A protein surface built of exposed strands and loops poses a mixed chemical problem. Backbone groups need hydrogen-bond partners, nonpolar side chains need cover, and charged side chains must be accommodated close beside both. The site considered here, on a cupin type-2 domain-containing protein from Agromyces, presented all three demands to a 63-residue minibinder. Every structure and every effect on binding came from a predictive model and its assessment of the interface, not from measurement.

Target sequence: MADATHTVIATDLAALLDALPIEPGAVRSTRIHKGPGASVVRLSMDAGTVMKEHLAQAPLLVSVLDGRVALEVGGERIDLRSGGVIHIGARVPHAVEAINPSHLLLTVGERTPTAPDAAR

Starting binder: QATEEDYREAFEIHAELYIAGEKSEPRTGIVDVKGFRFRVTALFVRDKNGEIKPYLLSAEELQ

This is the structural model for those sequences.
């Protein structure tokens, strides 16, 4: 399997949505693919839930499969609805609030080696 | 029925997405693995090389 030329992660939107139903009051995540080059994570968020400011060590695409979120990044609050996609660079802080019950797909790239930061 | 491997995977997924900012603060998330649900709490600490390392504080299977 590690040497396969391709992997079908999901055949349609329904399969993606069914993988992680909305749970009242919750933010839930699951990884649906881990492979060379990228991993793919499903995120479901009930309305009003918030992922407080955080970052990933790899660049990522946040795709809204269904619903509506407000993404806070770079001093901006960006409204994303079904079909919306944003690229967030590695180690860029961001926060996500679900305005409606929302299903997200996160495509997480590879960590790039960083130049050493100033010693903390 | 959840296995030790399932708990490790839940921690790994949580750690991939939930790196706290400059000051370490525990972060809790719900992670699904193979039909099991886990509440995972981890602490994120920047090491001497500037890399952020996760430390598992708890992982609890939910009903």

In the starting model, the binder's first helix placed E9, E12 and E16 in salt bridges with target R31, while its L17 and Y18 rested on target V41 and M51. Binder I19, in the following loop, made a backbone hydrogen bond with target L55. Along the binder's first strand, R27 reached the backbone of target E53, and I30 and D32 paired with that of target S29.

## Trial 1: A20P and G21S

With the loop substitutions A20P and G21S, predicted affinity rose, and the variant became the parent. Neither original residue had held a steady contact. P20 now grazed target E53 and H54, while S21 hydrogen-bonded to E53 and lay against both it and target P93. Serine supplied a hydroxyl, and both changes would tend to stiffen the loop, but their contributions could not be separated.

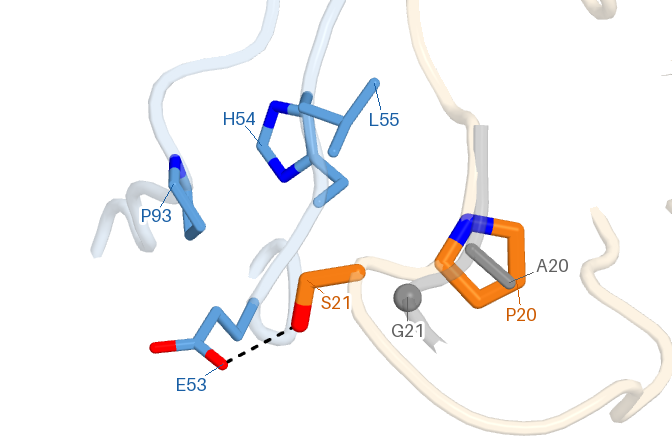
A20P and G21S beside target E53, H54, L55 and P93, with old side chains in gray, new ones in orange and target residues in blue. Here and below, any dashes link polar atoms that lie close in one sampled model; some don't hold up in repeat predictions, and the text doesn't count them.

## Trial 2: I19P and P20A

The pair I19P and P20A scored far below the parent. P19 still touched target L55, but lacked isoleucine's backbone hydrogen bond to it and its packing against target Q57. A20 only brushed L55, and binder S21 lost its contacts with target E53 and P93. Proline has no amide hydrogen and restricts the backbone, so shifting it by one position probably distorted the loop.

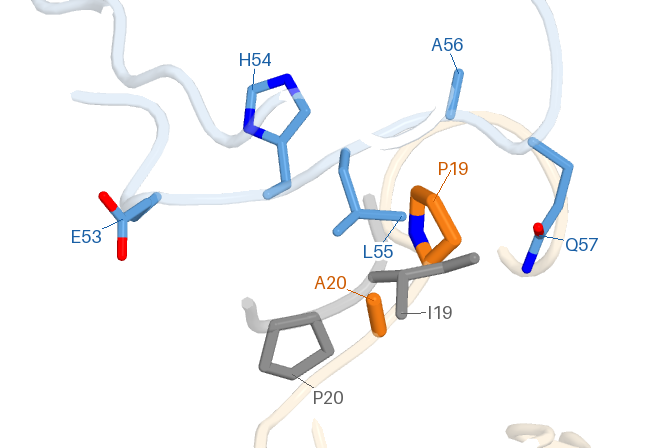
I19P and P20A alongside target residues E53 to Q57.

## Trial 3: I30H

Computed binding was essentially unchanged by I30H, and the parent was kept. Like isoleucine, histidine at this strand position hydrogen-bonded through its backbone to target S29. A main-chain interaction can survive a change of side chain, which may explain the tolerance.

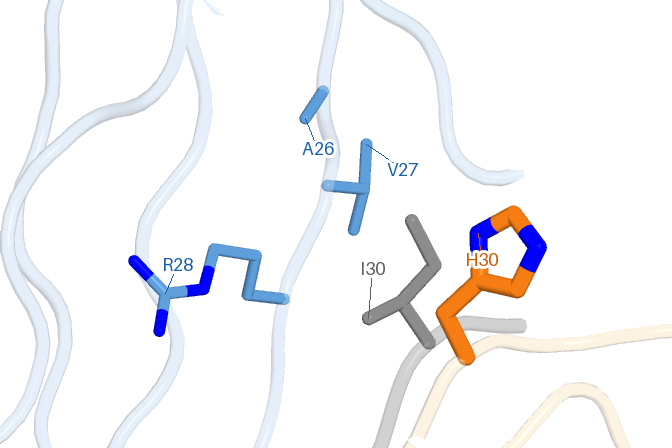
I30H near target A26, V27 and R28.

## Trial 4: E12R and Y18E

Together, the helix substitutions E12R and Y18E scored about level with the parent and were not retained. Binder E12 had formed salt bridges with target R31 and K34, whereas R12 put a positive charge near K34. E18 kept tyrosine's contact with target M51 but not with H54. These apparent losses did not explain the neutral result.

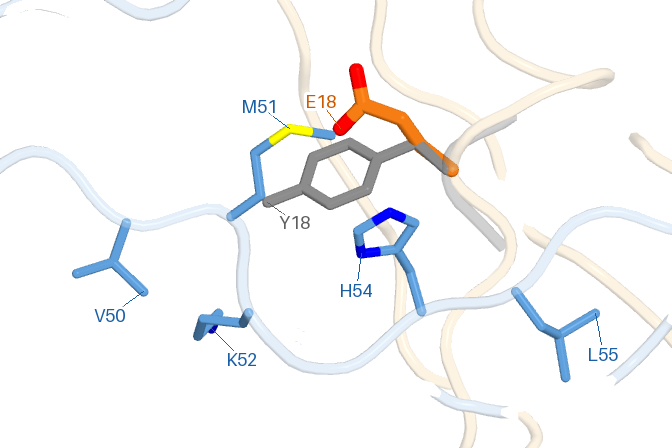
Y18E with target M51, K52 and H54.

## Trial 5: Y18L

Predicted binding was weaker with Y18L. Leucine lay against target M51 and H54 just as tyrosine had, so the contacts gave no clear cause. A strict need for an aromatic ring was doubtful, since glutamate had been tolerated here alongside E12R.

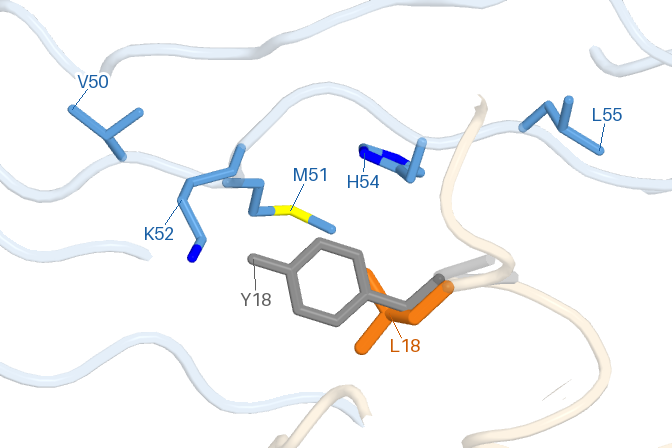
Y18L next to target M51, K52 and H54.

## Trial 6: R27E

When R27E reversed a charge in the first strand, computed binding went down. Arginine had hydrogen-bonded to the backbone of target E53, but glutamate found no steady partner, plausibly because a shorter, acidic side chain cannot donate to a carbonyl. Binder S21 also left target P93. New contacts from binder E16, Y18 and S21 to target Q57, S29 and E53, respectively, did not make up the difference.

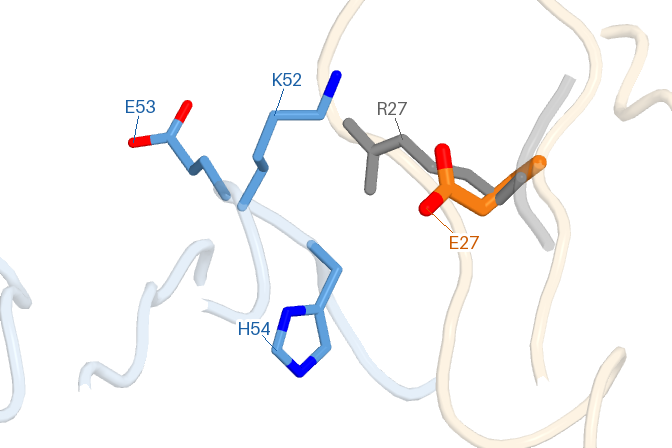
R27E beside target K52, E53 and H54.

## Trial 7: I30G

The substitution I30G scored far below the parent. The variant could not be placed reliably on the target, so its contacts were unknown. Isoleucine and histidine had both supported a backbone bond to target S29. Glycine retains the necessary atoms, but its flexibility may have loosened the strand that presented them.

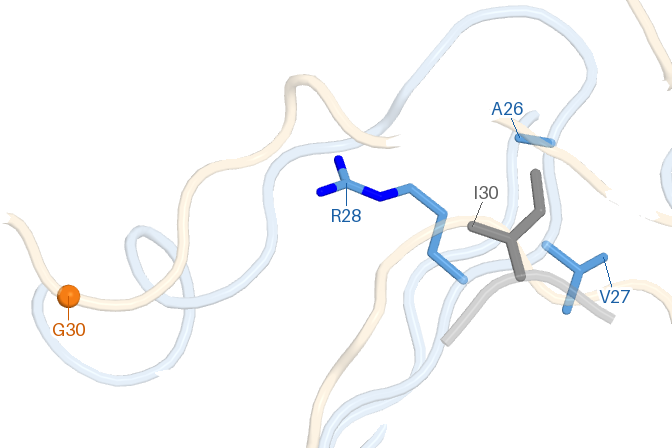
I30G, laid onto the parent's pose, near target A26, V27 and R28.

## Trial 8: S21D

Predicted affinity fell with S21D. Aspartate kept the loop against target P93, but replaced serine's hydrogen bond to target E53 with a close approach of two negative charges. Repulsion was a likely cause, and an added backbone bond from binder I30 to target S29 did not offset the loss.

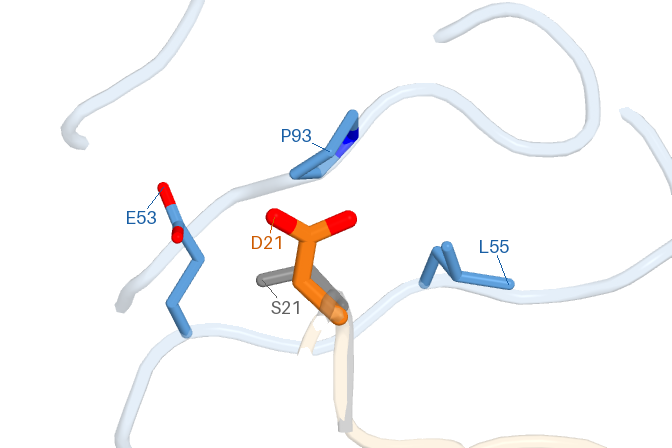
S21D with target E53, L55 and P93.

## Trial 9: P20K and S21G

Combining P20K and S21G made predicted binding much weaker. K20 only skimmed target E53, and G21 lost serine's hydrogen bond and packing at target E53 and P93, although binder R27 gained contacts with target K52. Removing proline while restoring glycine probably freed the loop, but neither substitution could be blamed alone.

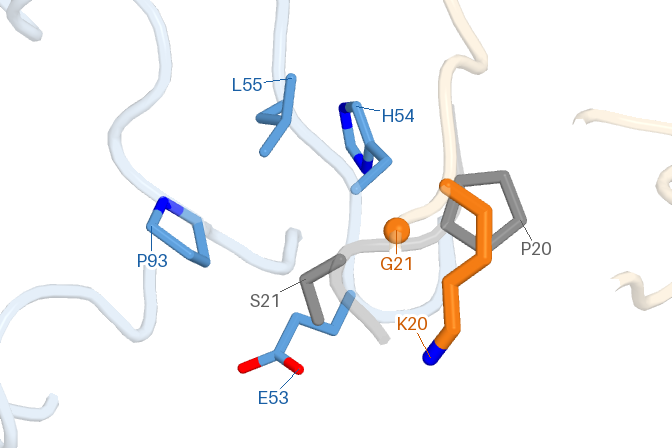
P20K and S21G near target E53, H54, L55 and P93.

## Trial 10: E12I and D32P

With E12I and D32P, computed binding went down sharply, and no dependable bound arrangement emerged. In the parent, D32 had touched target L20, formed a salt bridge with R28, and hydrogen-bonded through its backbone to S29 and T30. Proline removed both the charge and the amide hydrogen from this strand position, making it the likelier cause. However, E12I also removed the helix carboxylate that had paired with target R31 and K34.

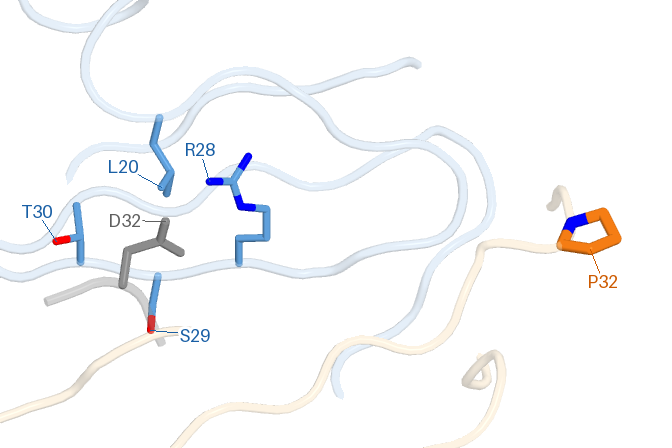
D32P, laid onto the parent's pose, with target L20, R28, S29 and T30.

## Trial 11: E9I and R27M

The variant carrying E9I and R27M had lower predicted affinity. In the helix, a salt bridge to target R31 gave way to a glancing contact from I9. In the strand, M27 leaned on target K52 but lacked arginine's bond to the E53 backbone. Binder E22 also came close to the like-charged E53. Either lost polar interaction, or this repulsion, could have contributed.

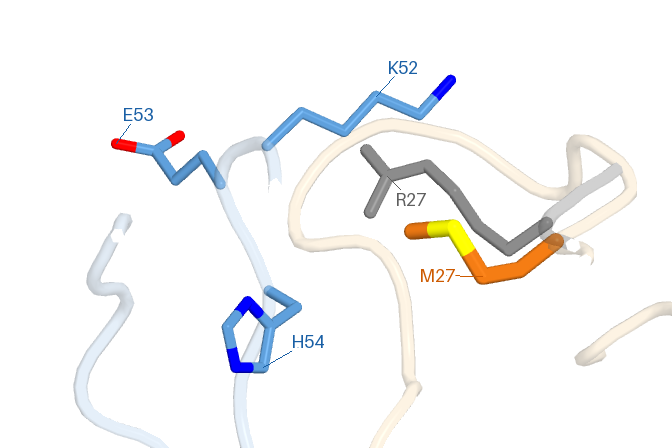
R27M alongside target K52, E53 and H54.

## Trial 12: R37K

R37K, in the second strand, scored above the parent and was carried forward. Lysine, like arginine, formed a salt bridge with target E23 while lying near the positive target R28. Its smaller charged group may have fitted this setting better. The contacts themselves did not explain the gain, as the only addition was an approach of binder E22 to the similarly charged target E53.

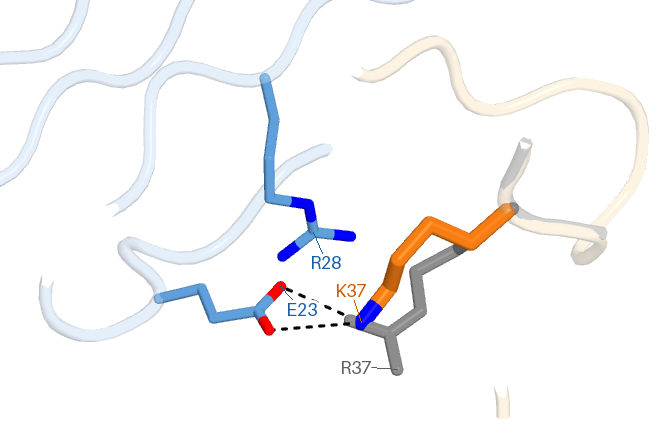
R37K with target E23 and R28.

## Trial 13: R27N

On the new parent, R27N lowered predicted affinity. Asparagine removed a positive charge from the vicinity of target K52, but lost the bond to the E53 backbone and made no lasting contact. Binder Y18 shifted from target K52 and H54 to S29, S21 left target P93, and E16 gained a backbone bond with target Q57. Asparagine can donate hydrogen bonds, so its resemblance in outcome to glutamate and methionine suggested that reach and a donor group were both needed.

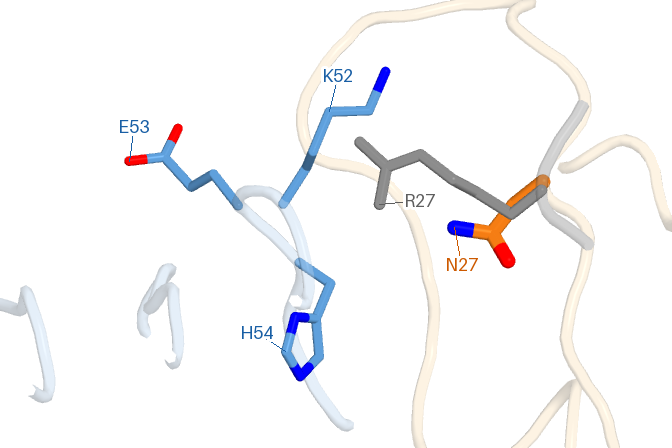
R27N near target K52, E53 and H54.

## Trial 14: Y18L

Y18L, now in the presence of K37, again gave weaker predicted binding. Leucine preserved the packing against target M51 and H54 but lost a hydrogen bond that tyrosine made to the target K52 backbone. That bond had not featured in the earlier comparison, so it was at most a partial explanation.

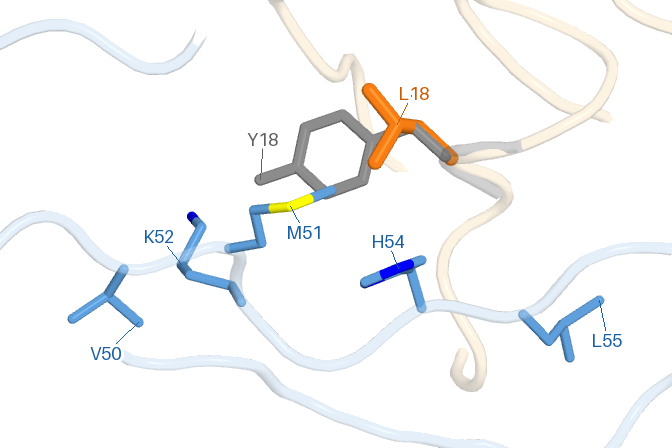
Y18L beside target M51, K52, H54 and L55.

## Trial 15: I19Y

Computed binding went up with I19Y, and this variant became the parent. Tyrosine kept the loop's backbone bond and packing with target L55, though not the contact with Q57. Elsewhere, binder I30 gained packing against target E23 and a backbone bond with V27, while binder E12 lost its salt bridge to target R31 and Y18 lost its contacts with target K52 and H54. The benefit may have come from a resettling of the binder that extended the strand pairing.

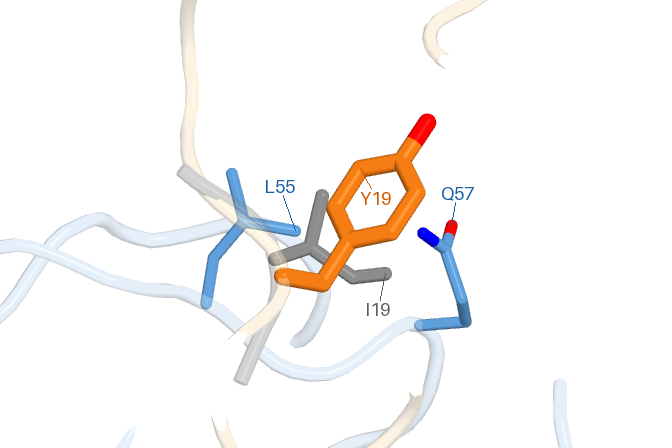
I19Y with target L55 and Q57.

## Trial 16: Y19H and P20T

Predicted affinity held about steady with Y19H and P20T, and the parent stayed in place. H19 preserved both interactions with target L55 and added a hydrogen bond to Q57, while T20, like proline, made only light contact. Binder S21 lost its hydrogen bond to target E53, but binder E25 formed a salt bridge with target K52, which R27 also engaged. Gains and losses may have balanced.

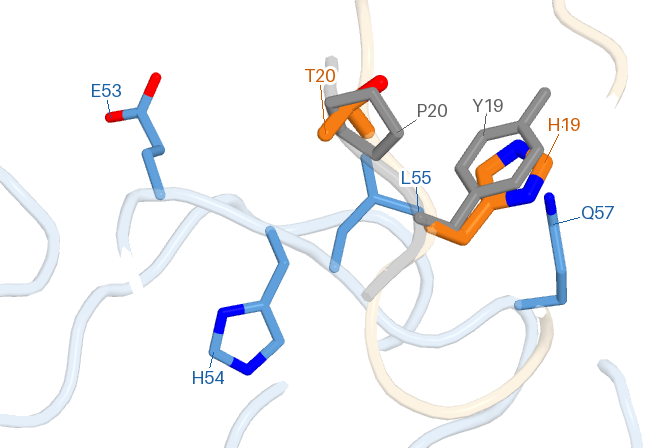
Y19H and P20T beside target E53, H54, L55 and Q57.

## Trial 17: S21K

S21K left predicted binding much as it was and was not adopted. Lysine gave up serine's hydrogen bonds to target E53 and rested against P93. Those bonds therefore seemed dispensable in this parent, consistent with aspartate's earlier penalty having arisen from its negative charge.

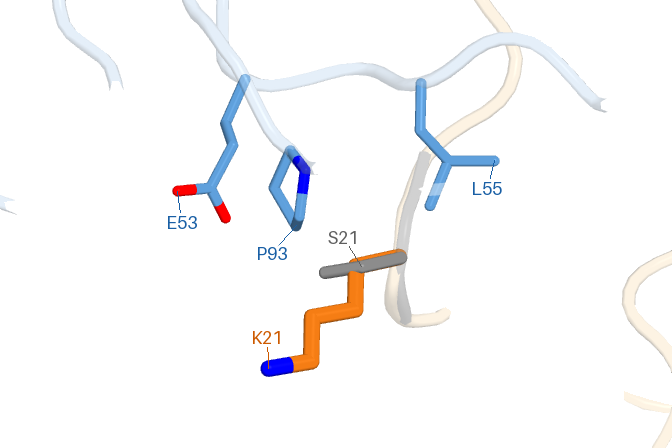
S21K near target E53, L55 and P93.

## The final design

The best design came from trial 15 and carried I19Y, A20P, G21S and R37K. It scored far above the starting binder, and its interface was predicted with confidence.

Final binder: QATEEDYREAFEIHAELYYPSEKSEPRTGIVDVKGFKFRVTALFVRDKNGEIKPYLLSAEELQ

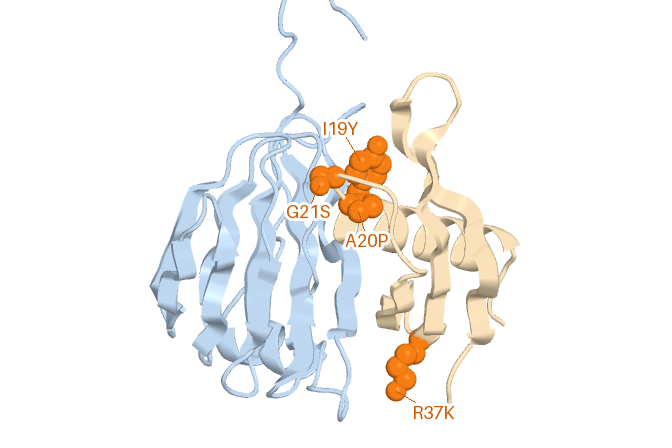
The whole final complex, with the target in pale blue, the binder in pale orange and side chains that differ from the start as orange spheres.

The predictions favored a binder that met the target's backbone in two regions. In the first, binder positions 30 and 32 bonded to target V27, S29 and T30. Isoleucine or histidine served at 30, aspartate at 32 added a salt bridge to target R28, and lysine was preferred to arginine at 37, opposite target E23. In the second, position 19 bonded to and covered target L55, with tyrosine preferred to isoleucine and histidine tolerated alongside T20. Position 27 was best filled by arginine, a long donor able to reach the target E53 backbone. Proline at 20 with serine at 21 was a favorable pairing, and lysine was also accepted at 21.

The helix completed the modelled interface, with I13 and E16 at target R31, L17 on V41 and Y18 on M51, although the first three were never varied. The predictions argued against glycine at 30, leucine at 18, an acid at 21 and each tested replacement of R27. On the less direct evidence of paired substitutions, they also disfavored proline at the backbone-bonding positions 19 and 32, and lysine at 20 combined with glycine at 21.